# Refining a minibinder against an ArsR-family regulator

The target was an ArsR-family DNA-binding transcriptional regulator from Thermomonosporaceae, possibly a single domain of the full protein. The starting design was an 88-residue helical minibinder. All structures and binding outcomes described here came from computer prediction, and none was measured in an experiment.

Target sequence: MTESTTEPAGGPVDAACGPDDGAAECGPAAVQLGPGAREFLKALASEQRQQMLELFAGGIELTVGTVAERLGIAQPTASQQLALLRRVGLLTSRKDGKQVHYRIDATAVERSLSELQNYLRTCCPPERR

Starting design: MNRTIYKFFLWLLDVFRKLLRNRDERWLERLERELERQIKEFARFFIQMISSESSEIIALAAITISFGIFLFAFIRRFRKNKKKKKKS

A model of the two together, with the target as the first chain:
């Protein structure tokens, strides 16, 4: 007579990343790097993009022509790279009369860095003896 | 081994976040000196790691150092840009 609604509220097993599990996803919610954090890492792998980002240190705004001049590259090349950095959330732009000015998108970059830091703390074993 | 690389990389990410907000010249100068010191210490650690030969760990350390050098150059450019604005 003891058959009734047995509600198994089993807590999920929060385990470290398990490479042999097949679906090598970390964490219970499959914590993943956001697109901005992923592209931030890709930018670190490119010296040209690193040098381009350095120009904007301190939150200054630069036009495509100024960037091209300072890097010694063709203006179409600079335009392509700046558009890439804007697309991934590292730079933002605004129109100022006839020219487009780029600057670091501090809010978007901070968000991406926080996501990366959270990912590393969650997925990589923090410490073992 | 991985813990040292991991901690340094997280610290570098935090430095970059702070650079996006803080524009104080005294803080930037202090940060530049601290970053230089940390990179030098990590580089000595990296040289010892090459002797131990974990190629995956060596690659991670190299990426981390490259990011540290990028941040150092970024800070120096930041300070240079502020001095240009400050025409005194």
């Amino acid at each position: 007579m003891t058959e009734s609604t047995t509600e198994p509220a089993g807590g999920p097993v929060d385990a470290a990343c398990g490479p042999d599990d097949g679906a090598a996803e970390c964490g219970p919610a499959a914590v993943q790097l956001g697109p901005g954090a992923r592209e931030f890492l890709k930018a670190l792998a490119s010296e040209q993009r690193q040098q381009m980002l350095e120009l904007f240190a301190g939150g200054i705004e630069l036009t495509v022509g100024t960037v091209a001049e300072r890097l010694g590259i063709a203006q179409p090349t600079a335009s392509q790279q700046l558009a890439l950095l804007r697309r991934v959330g590292l730079l933002t732009s605004r129109k100022d009369g006839k020219q487009v000015h780029y600057r670091i998108d501090a809010t978007a970059v901070e968000r991406s860095l926080s996501e990366l830091q959270n990912y590393l703390r969650t997925c990589c074993p923090p410490e073992r003896r | 081994m991985n813990r040292t690389i991991y901690k340094f990389f997280l610290w570098l990410l935090d430095v970059f976040r702070k650079l996006l907000r803080n524009r104080d010249e005294r803080w930037l100068e202090r940060l530049e000196r601290e970053l230089e010191r940390q990179i030098k210490e990590f580089a000595r650690f990296f040289i010892q790691m090459i002797s131990s030969e974990s190629s995956e760990i060596i690659a991670l350390a190299a990426i981390t150092i490259s990011f540290g050098i990028f941040l150092f150059a970024f800070i120096r450019r930041f300070r240079k840009n502020k001095k240009k604005k400050k025409k005194s």

The binder met the target mainly through two helices. Its helix 1 lay along the target helix spanning Ala106 to Arg121, placing Phe9, Leu10, Leu13, Phe16 and Leu20 against it, with Arg17 supplying hydrogen bonds. Its helix 3 set Phe67, Phe70, Phe74 and Phe78 against a surface extending from target Phe40 and Leu44 to the loop at Ala57 and Gly58.

Each candidate was made from, and compared with, the best design so far, called the working design. Substitutions always refer to binder residues.

## 1. Leu20→Tyr

Near the end of helix 1, binder Leu20 rested on target Ala106, Val109 and Glu110. With tyrosine there, the candidate ranked far lower and was dropped. It had no reliable placement on the target, so new contacts could not be read. A long, rigid phenol may have been too bulky for a spot occupied by leucine.

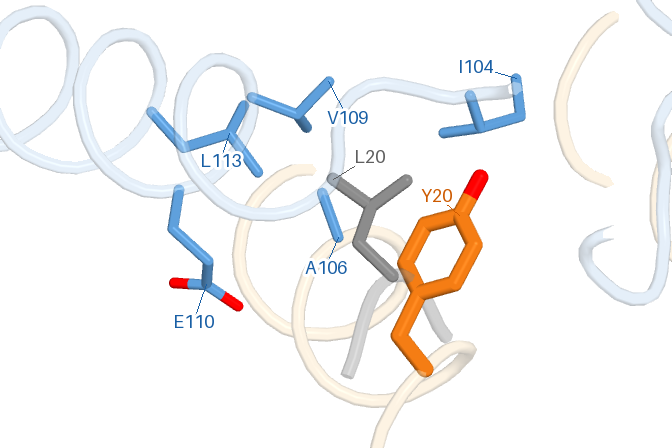
Leu20→Tyr is shown with the old side chain in gray, the new one in orange and target residues, including Ala106, Val109 and Glu110, in blue. Here and below, any dashes link polar atoms that lie close in one sampled model; only those that persist from model to model count as bonds in the text.

## 2. Leu10→Phe/Phe70→His

In helix 1, Leu10 lay against target Gln117 and Leu120, and its backbone hydrogen-bonded to Gln117. In helix 3, Phe70 covered target Leu44, Gln50, Leu53 and Glu54. Computed binding fell sharply, and the pair was discarded. The complex could not be modelled with confidence. Crowding at position 10 or a polar ring against the target's leucines could each have been responsible.

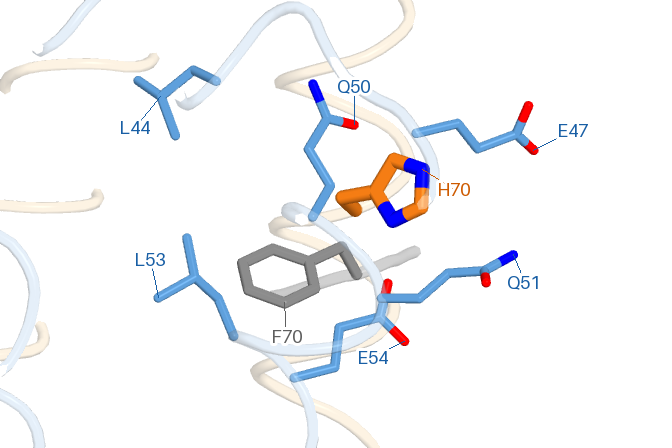
Phe70→His is shown with target Leu44, Gln50, Leu53 and Glu54.

## 3. Leu20→Phe

This candidate put an aromatic ring without a hydroxyl where Leu20 met target Ala106, Val109 and Glu110. The calculation strongly disfavored it, and leucine stayed. Again no dependable binding arrangement emerged. Since phenylalanine fared like tyrosine, the ring's size and shape seemed a likelier obstacle than the hydroxyl.

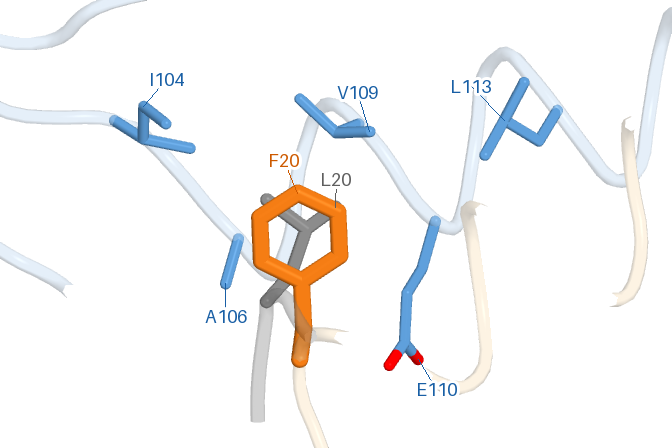
Leu20→Phe is shown among target Ile104, Ala106, Val109, Glu110 and Leu113.

## 4. Arg77→Gly

Arg77 in helix 3 leaned on target Glu54 and Ala57, while lying near the like charge of target Arg70. The glycine candidate was predicted to bind worse and was set aside. Its position on the target was uncertain. Any relief from repulsion was probably outweighed by lost packing or by glycine's tendency to loosen a helix.

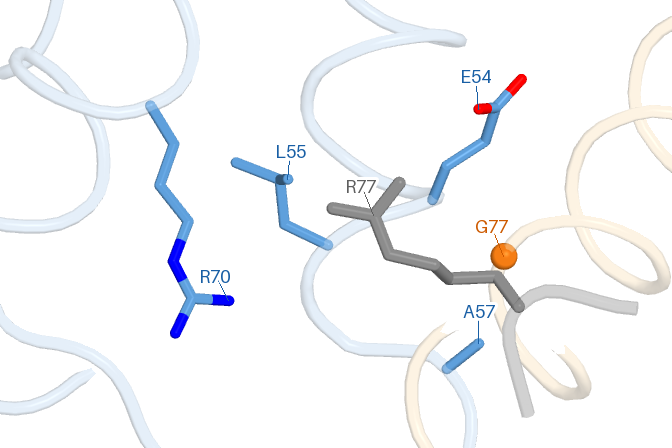
Arg77→Gly is shown with target Glu54, Leu55, Ala57 and Arg70.

## 5. Leu13→Phe

Midway along helix 1, Leu13 sat against target Leu116 and Gln117. Phenylalanine ranked much lower and was not kept. No trustworthy complex was obtained. Both side chains are hydrophobic, which suggested a problem of fit: a broad ring may have held the two helices apart.

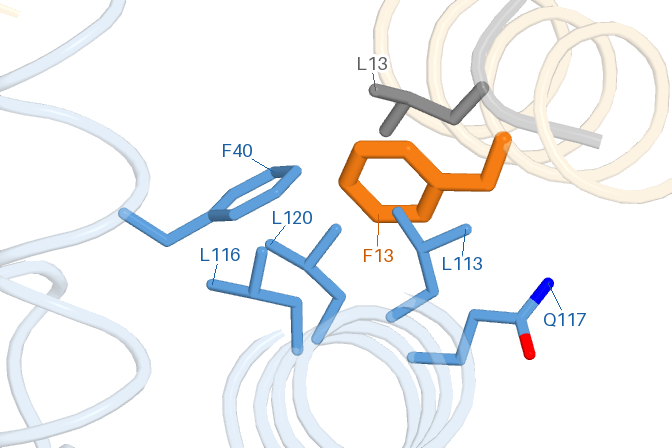
Leu13→Phe is shown near target Leu113, Leu116, Gln117 and Leu120.

## 6. Arg3→Ser/Phe70→Leu

At the start of helix 1, Arg3 formed a salt bridge with target Glu127. Binder Phe70 lay across target Leu44, Gln50, Leu53 and Glu54. Together, the substitutions were predicted to bind far worse, leaving the starting design in place. The modelled placement was unreliable. Serine gave up a charge pair and leucine offered less surface than phenylalanine, but their effects could not be separated.

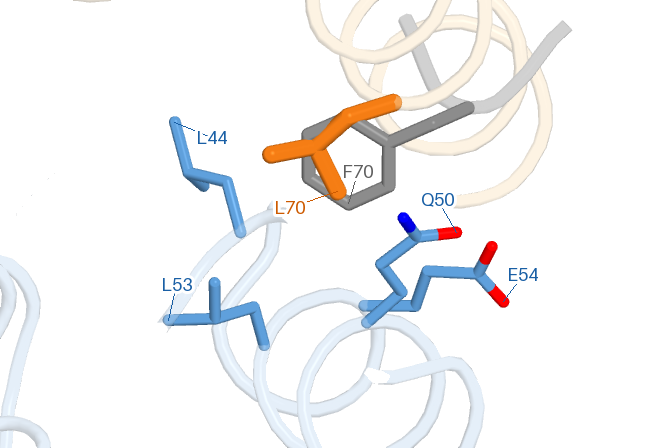
Phe70→Leu is shown with target Leu44, Gln50, Leu53 and Glu54.

## 7. Arg3→Pro/Ala73→Arg

Arg3 was paired with target Glu127, and the small Ala73 in helix 3 touched target Glu54. This candidate ranked higher and became the working design.

Pro3 only grazed target Pro126, while binder Tyr6 gained packing on target Pro125 and Pro126. Arg73 kept the contact with Glu54 and added a salt bridge to it. A charge pair on the target's helix may have been worth more than one on its terminal loop, and proline is often tolerated in a helix's first turn. Neither substitution was tested alone, so the credit belonged to the pair.

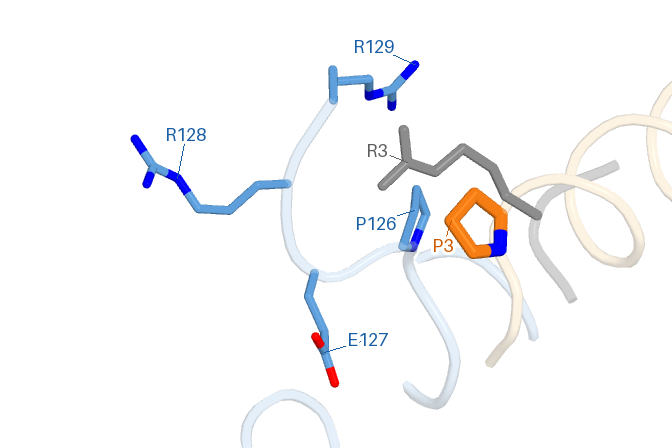
Arg3→Pro is shown beside target Pro126, Glu127, Arg128 and Arg129.

## 8. Asn81→Lys

Asn81 in helix 3 hydrogen-bonded to the backbone of target Leu55 and Ala57 and rested on Ile60. With lysine, computed binding went down steeply, and asparagine was retained. The candidate found no convincing position on the target. A long, flexible side chain probably could not reproduce the short amide's backbone bonds, and its charge may have been unwelcome near target Arg70.

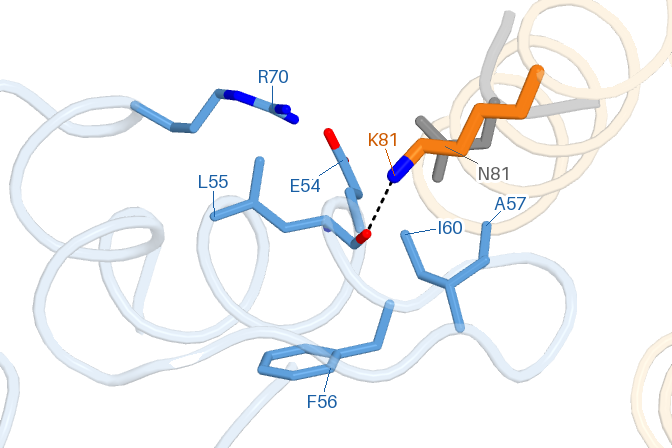
Asn81→Lys is shown with target Leu55, Ala57, Ile60 and Arg70.

## 9. Arg17→Lys

In the working design, Arg17 of helix 1 made a salt bridge with target Glu110, lay on Leu113 and hydrogen-bonded to Ser114 and Gln117. The calculation favored lysine, which was carried forward.

Lys17 preserved the hydrogen bonds and the Leu113 contact, and packed against Glu110 without the salt bridge. These contacts did not explain the gain, although the slimmer side chain may have fitted more easily.

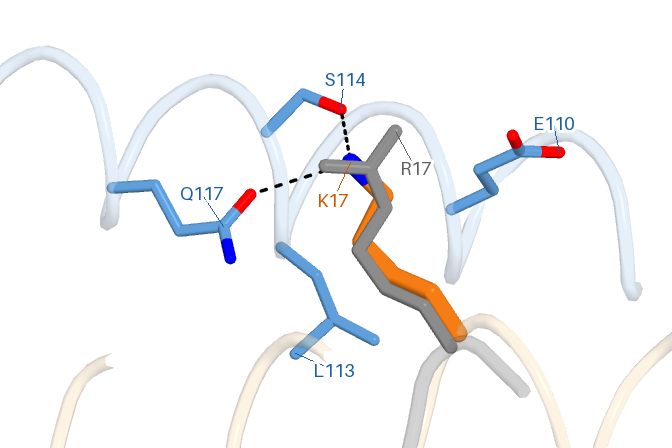
Arg17→Lys is shown with target Glu110, Leu113, Ser114 and Gln117.

## 10. Leu20→Ala

Here the leucine resting on target Ala106, Val109 and Glu110 was shortened to a methyl group. The candidate ranked lower, so Leu20 remained.

Ala20 reached only target Val109, and binder Phe16 lost its contact with that residue. Binder Asp14 and the backbone of Leu10 gained hydrogen bonds to target Gln117, and binder Arg21 settled against Glu110, but these evidently did not compensate. Alanine seemed to underfill a space that the aromatic rings had overfilled.

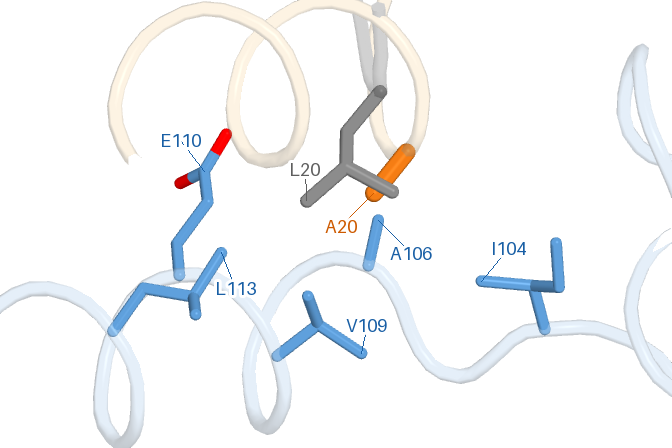
Leu20→Ala is shown among target Ile104, Ala106, Val109, Glu110 and Leu113.

## 11. Tyr6→Ser/Phe74→Tyr

Tyr6 in helix 1 spread over target Leu120, Arg121, Cys124, Pro125 and Pro126. Phe74 in helix 3 touched target Ala57 and Ile104. Computed binding was essentially unchanged, and the working design stood.

The binder shifted on the target. Ser6 hydrogen-bonded to the backbone of Cys124 and touched Pro126, Tyr74 kept phenylalanine's partners, and binder Leu10 reached target Arg121. New contacts may have offset the lost ring, though opposing effects of the two substitutions could not be excluded.

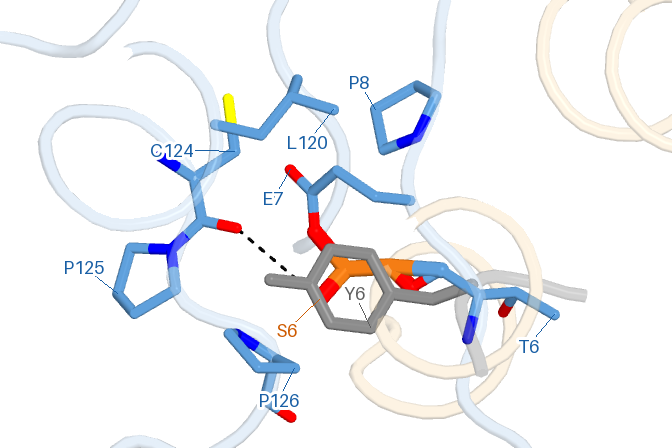
Tyr6→Ser is shown with target Leu120, Cys124, Pro125 and Pro126.

## 12. Leu10→Met

Leu10 lay against target Gln117 and Leu120. The methionine candidate was predicted to bind better and took over as the working design.

Met10 kept both partners and extended to target Arg121. Binder Met1 gained a backbone-to-backbone hydrogen bond with target Pro125, and Asp14 bonded to Gln117, while Tyr6 lost contact with Cys124 and Pro125. The longer, unbranched side chain probably followed the target helix more closely, with a flexibility that the earlier phenylalanine lacked.

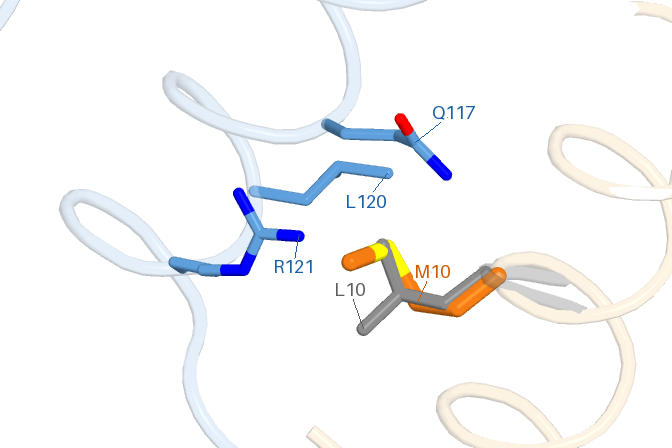
Leu10→Met is shown with target Gln117, Leu120 and Arg121.

## 13. Phe16→Leu

Phe16 in helix 1 contacted target Phe40 and Leu113. Leucine was disfavored by the calculation and was not adopted.

Leu16 touched the same residues, and binder Phe67 gained contact with target Phe40. The list of partners therefore did not account for the decline. A smaller, nonaromatic side chain may have covered the hydrophobic patch less completely.

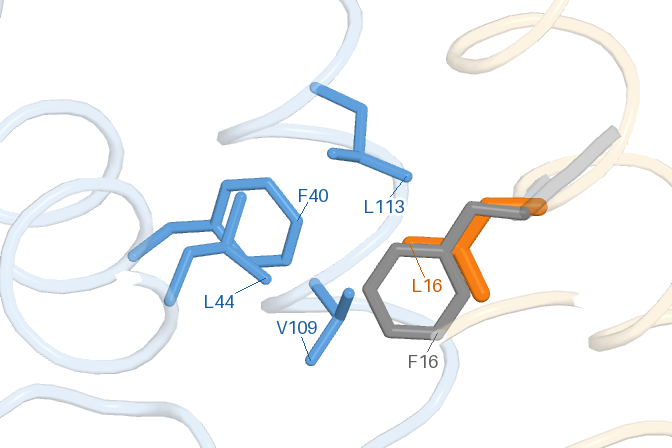
Phe16→Leu is shown with target Phe40, Leu44, Val109 and Leu113.

## 14. Leu13→His

Histidine replaced the leucine that packed against target Leu116 and Gln117. The candidate ranked far below the working design and was rejected. Its placement was too uncertain to reveal contacts. With both a polar and a nonpolar ring disfavored here, leucine's aliphatic shape seemed to matter, and burying histidine's nitrogens may have added a cost.

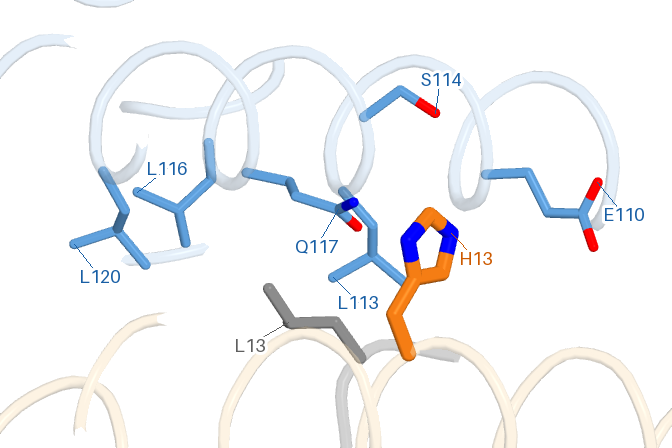
Leu13→His is shown near target Leu113, Leu116, Gln117 and Leu120.

## 15. Arg73→His/Asn81→Met

At this stage Arg73 packed against target Glu54, while Asn81 bonded to the backbone of target Leu55 and Ala57 and touched Ile60. Computed binding dropped by a wide margin, and neither substitution was kept.

His73 still touched Glu54 and Met81 still touched Ile60, but the backbone hydrogen bonds were gone. That loss agreed with the lysine result in suggesting a need for the amide. Histidine, shorter than arginine and mostly uncharged, could also have contributed.

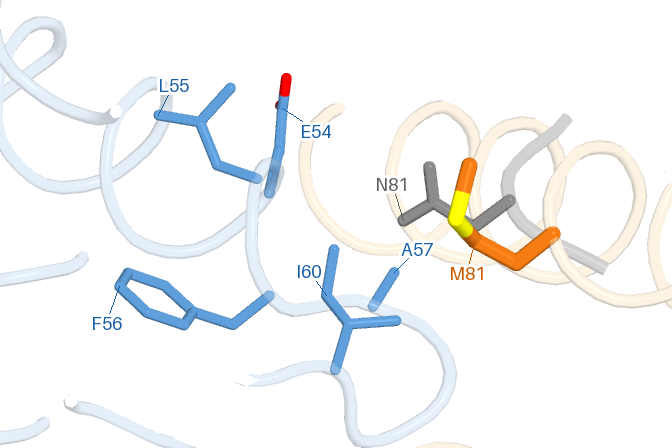
Asn81→Met is shown with target Leu55, Ala57 and Ile60.

## 16. Ile57→Thr/Ser66→Asn

Binder Ile57 and Ser66 both lay in helix 3, and neither had a persistent contact with the target. Computed binding went up, and the pair entered the working design.

Thr57 still made no lasting contact, while Asn66 brushed target Leu44, Ala45 and Gln50. Such light contacts offered little explanation, and the gain could not be assigned to either substitution.

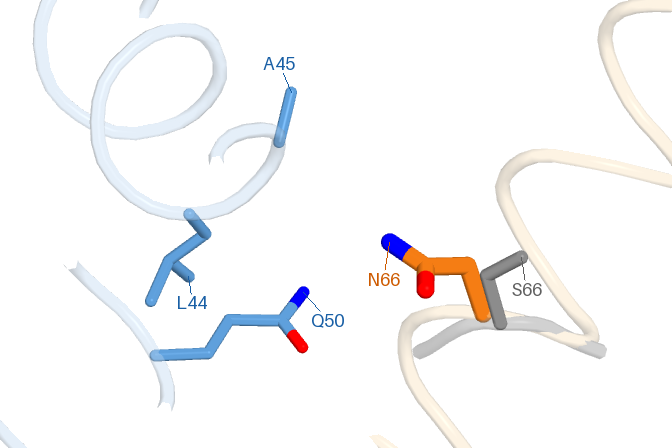
Ser66→Asn is shown with target Leu44, Ala45 and Gln50.

## The final design

The best design overall was candidate 16, carrying Arg3→Pro/Leu10→Met/Arg17→Lys/Ile57→Thr/Ser66→Asn/Ala73→Arg. It ranked far higher than the starting design, and its interface was predicted with confidence.

Final sequence: MNPTIYKFFMWLLDVFKKLLRNRDERWLERLERELERQIKEFARFFIQMISSESSETIALAAITINFGIFLFRFIRRFRKNKKKKKKS

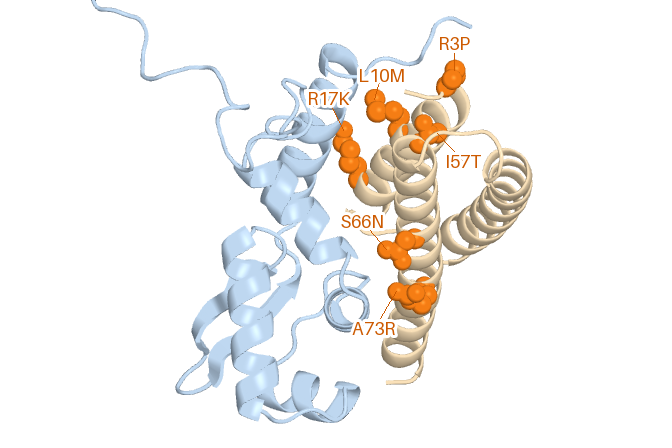
The final complex is shown with the target in pale blue, the binder in pale orange and side chains that differ from the start as orange spheres.

## What the predictions favored against this target

Along binder helix 1, the predictions favored hydrophobic side chains closely matched to the available space: flexible methionine at position 10 against target Gln117, Leu120 and Arg121, leucine at 13 against Leu116, phenylalanine at 16 against Phe40 and Leu113, and leucine at 20 against Val109. Lysine was preferred to arginine at 17, where it bonded to target Ser114 and Gln117.

Along helix 3, the favored design kept Phe70 on target Leu44 and Leu53, and Phe74 on Ala57 and Ile104. Arg73 and Arg77 met target Glu54, and the amide of Asn81 engaged the backbone of Leu55 and Ala57. The evidence at positions 70, 73 and 74 was less direct, because they changed only in pairs, and tyrosine at 74 was tolerated in one such pair.

The predictions argued against rings at binder positions 13 and 20, smaller side chains at 16 and 20, glycine at 77, and long side chains in place of the amide at 81.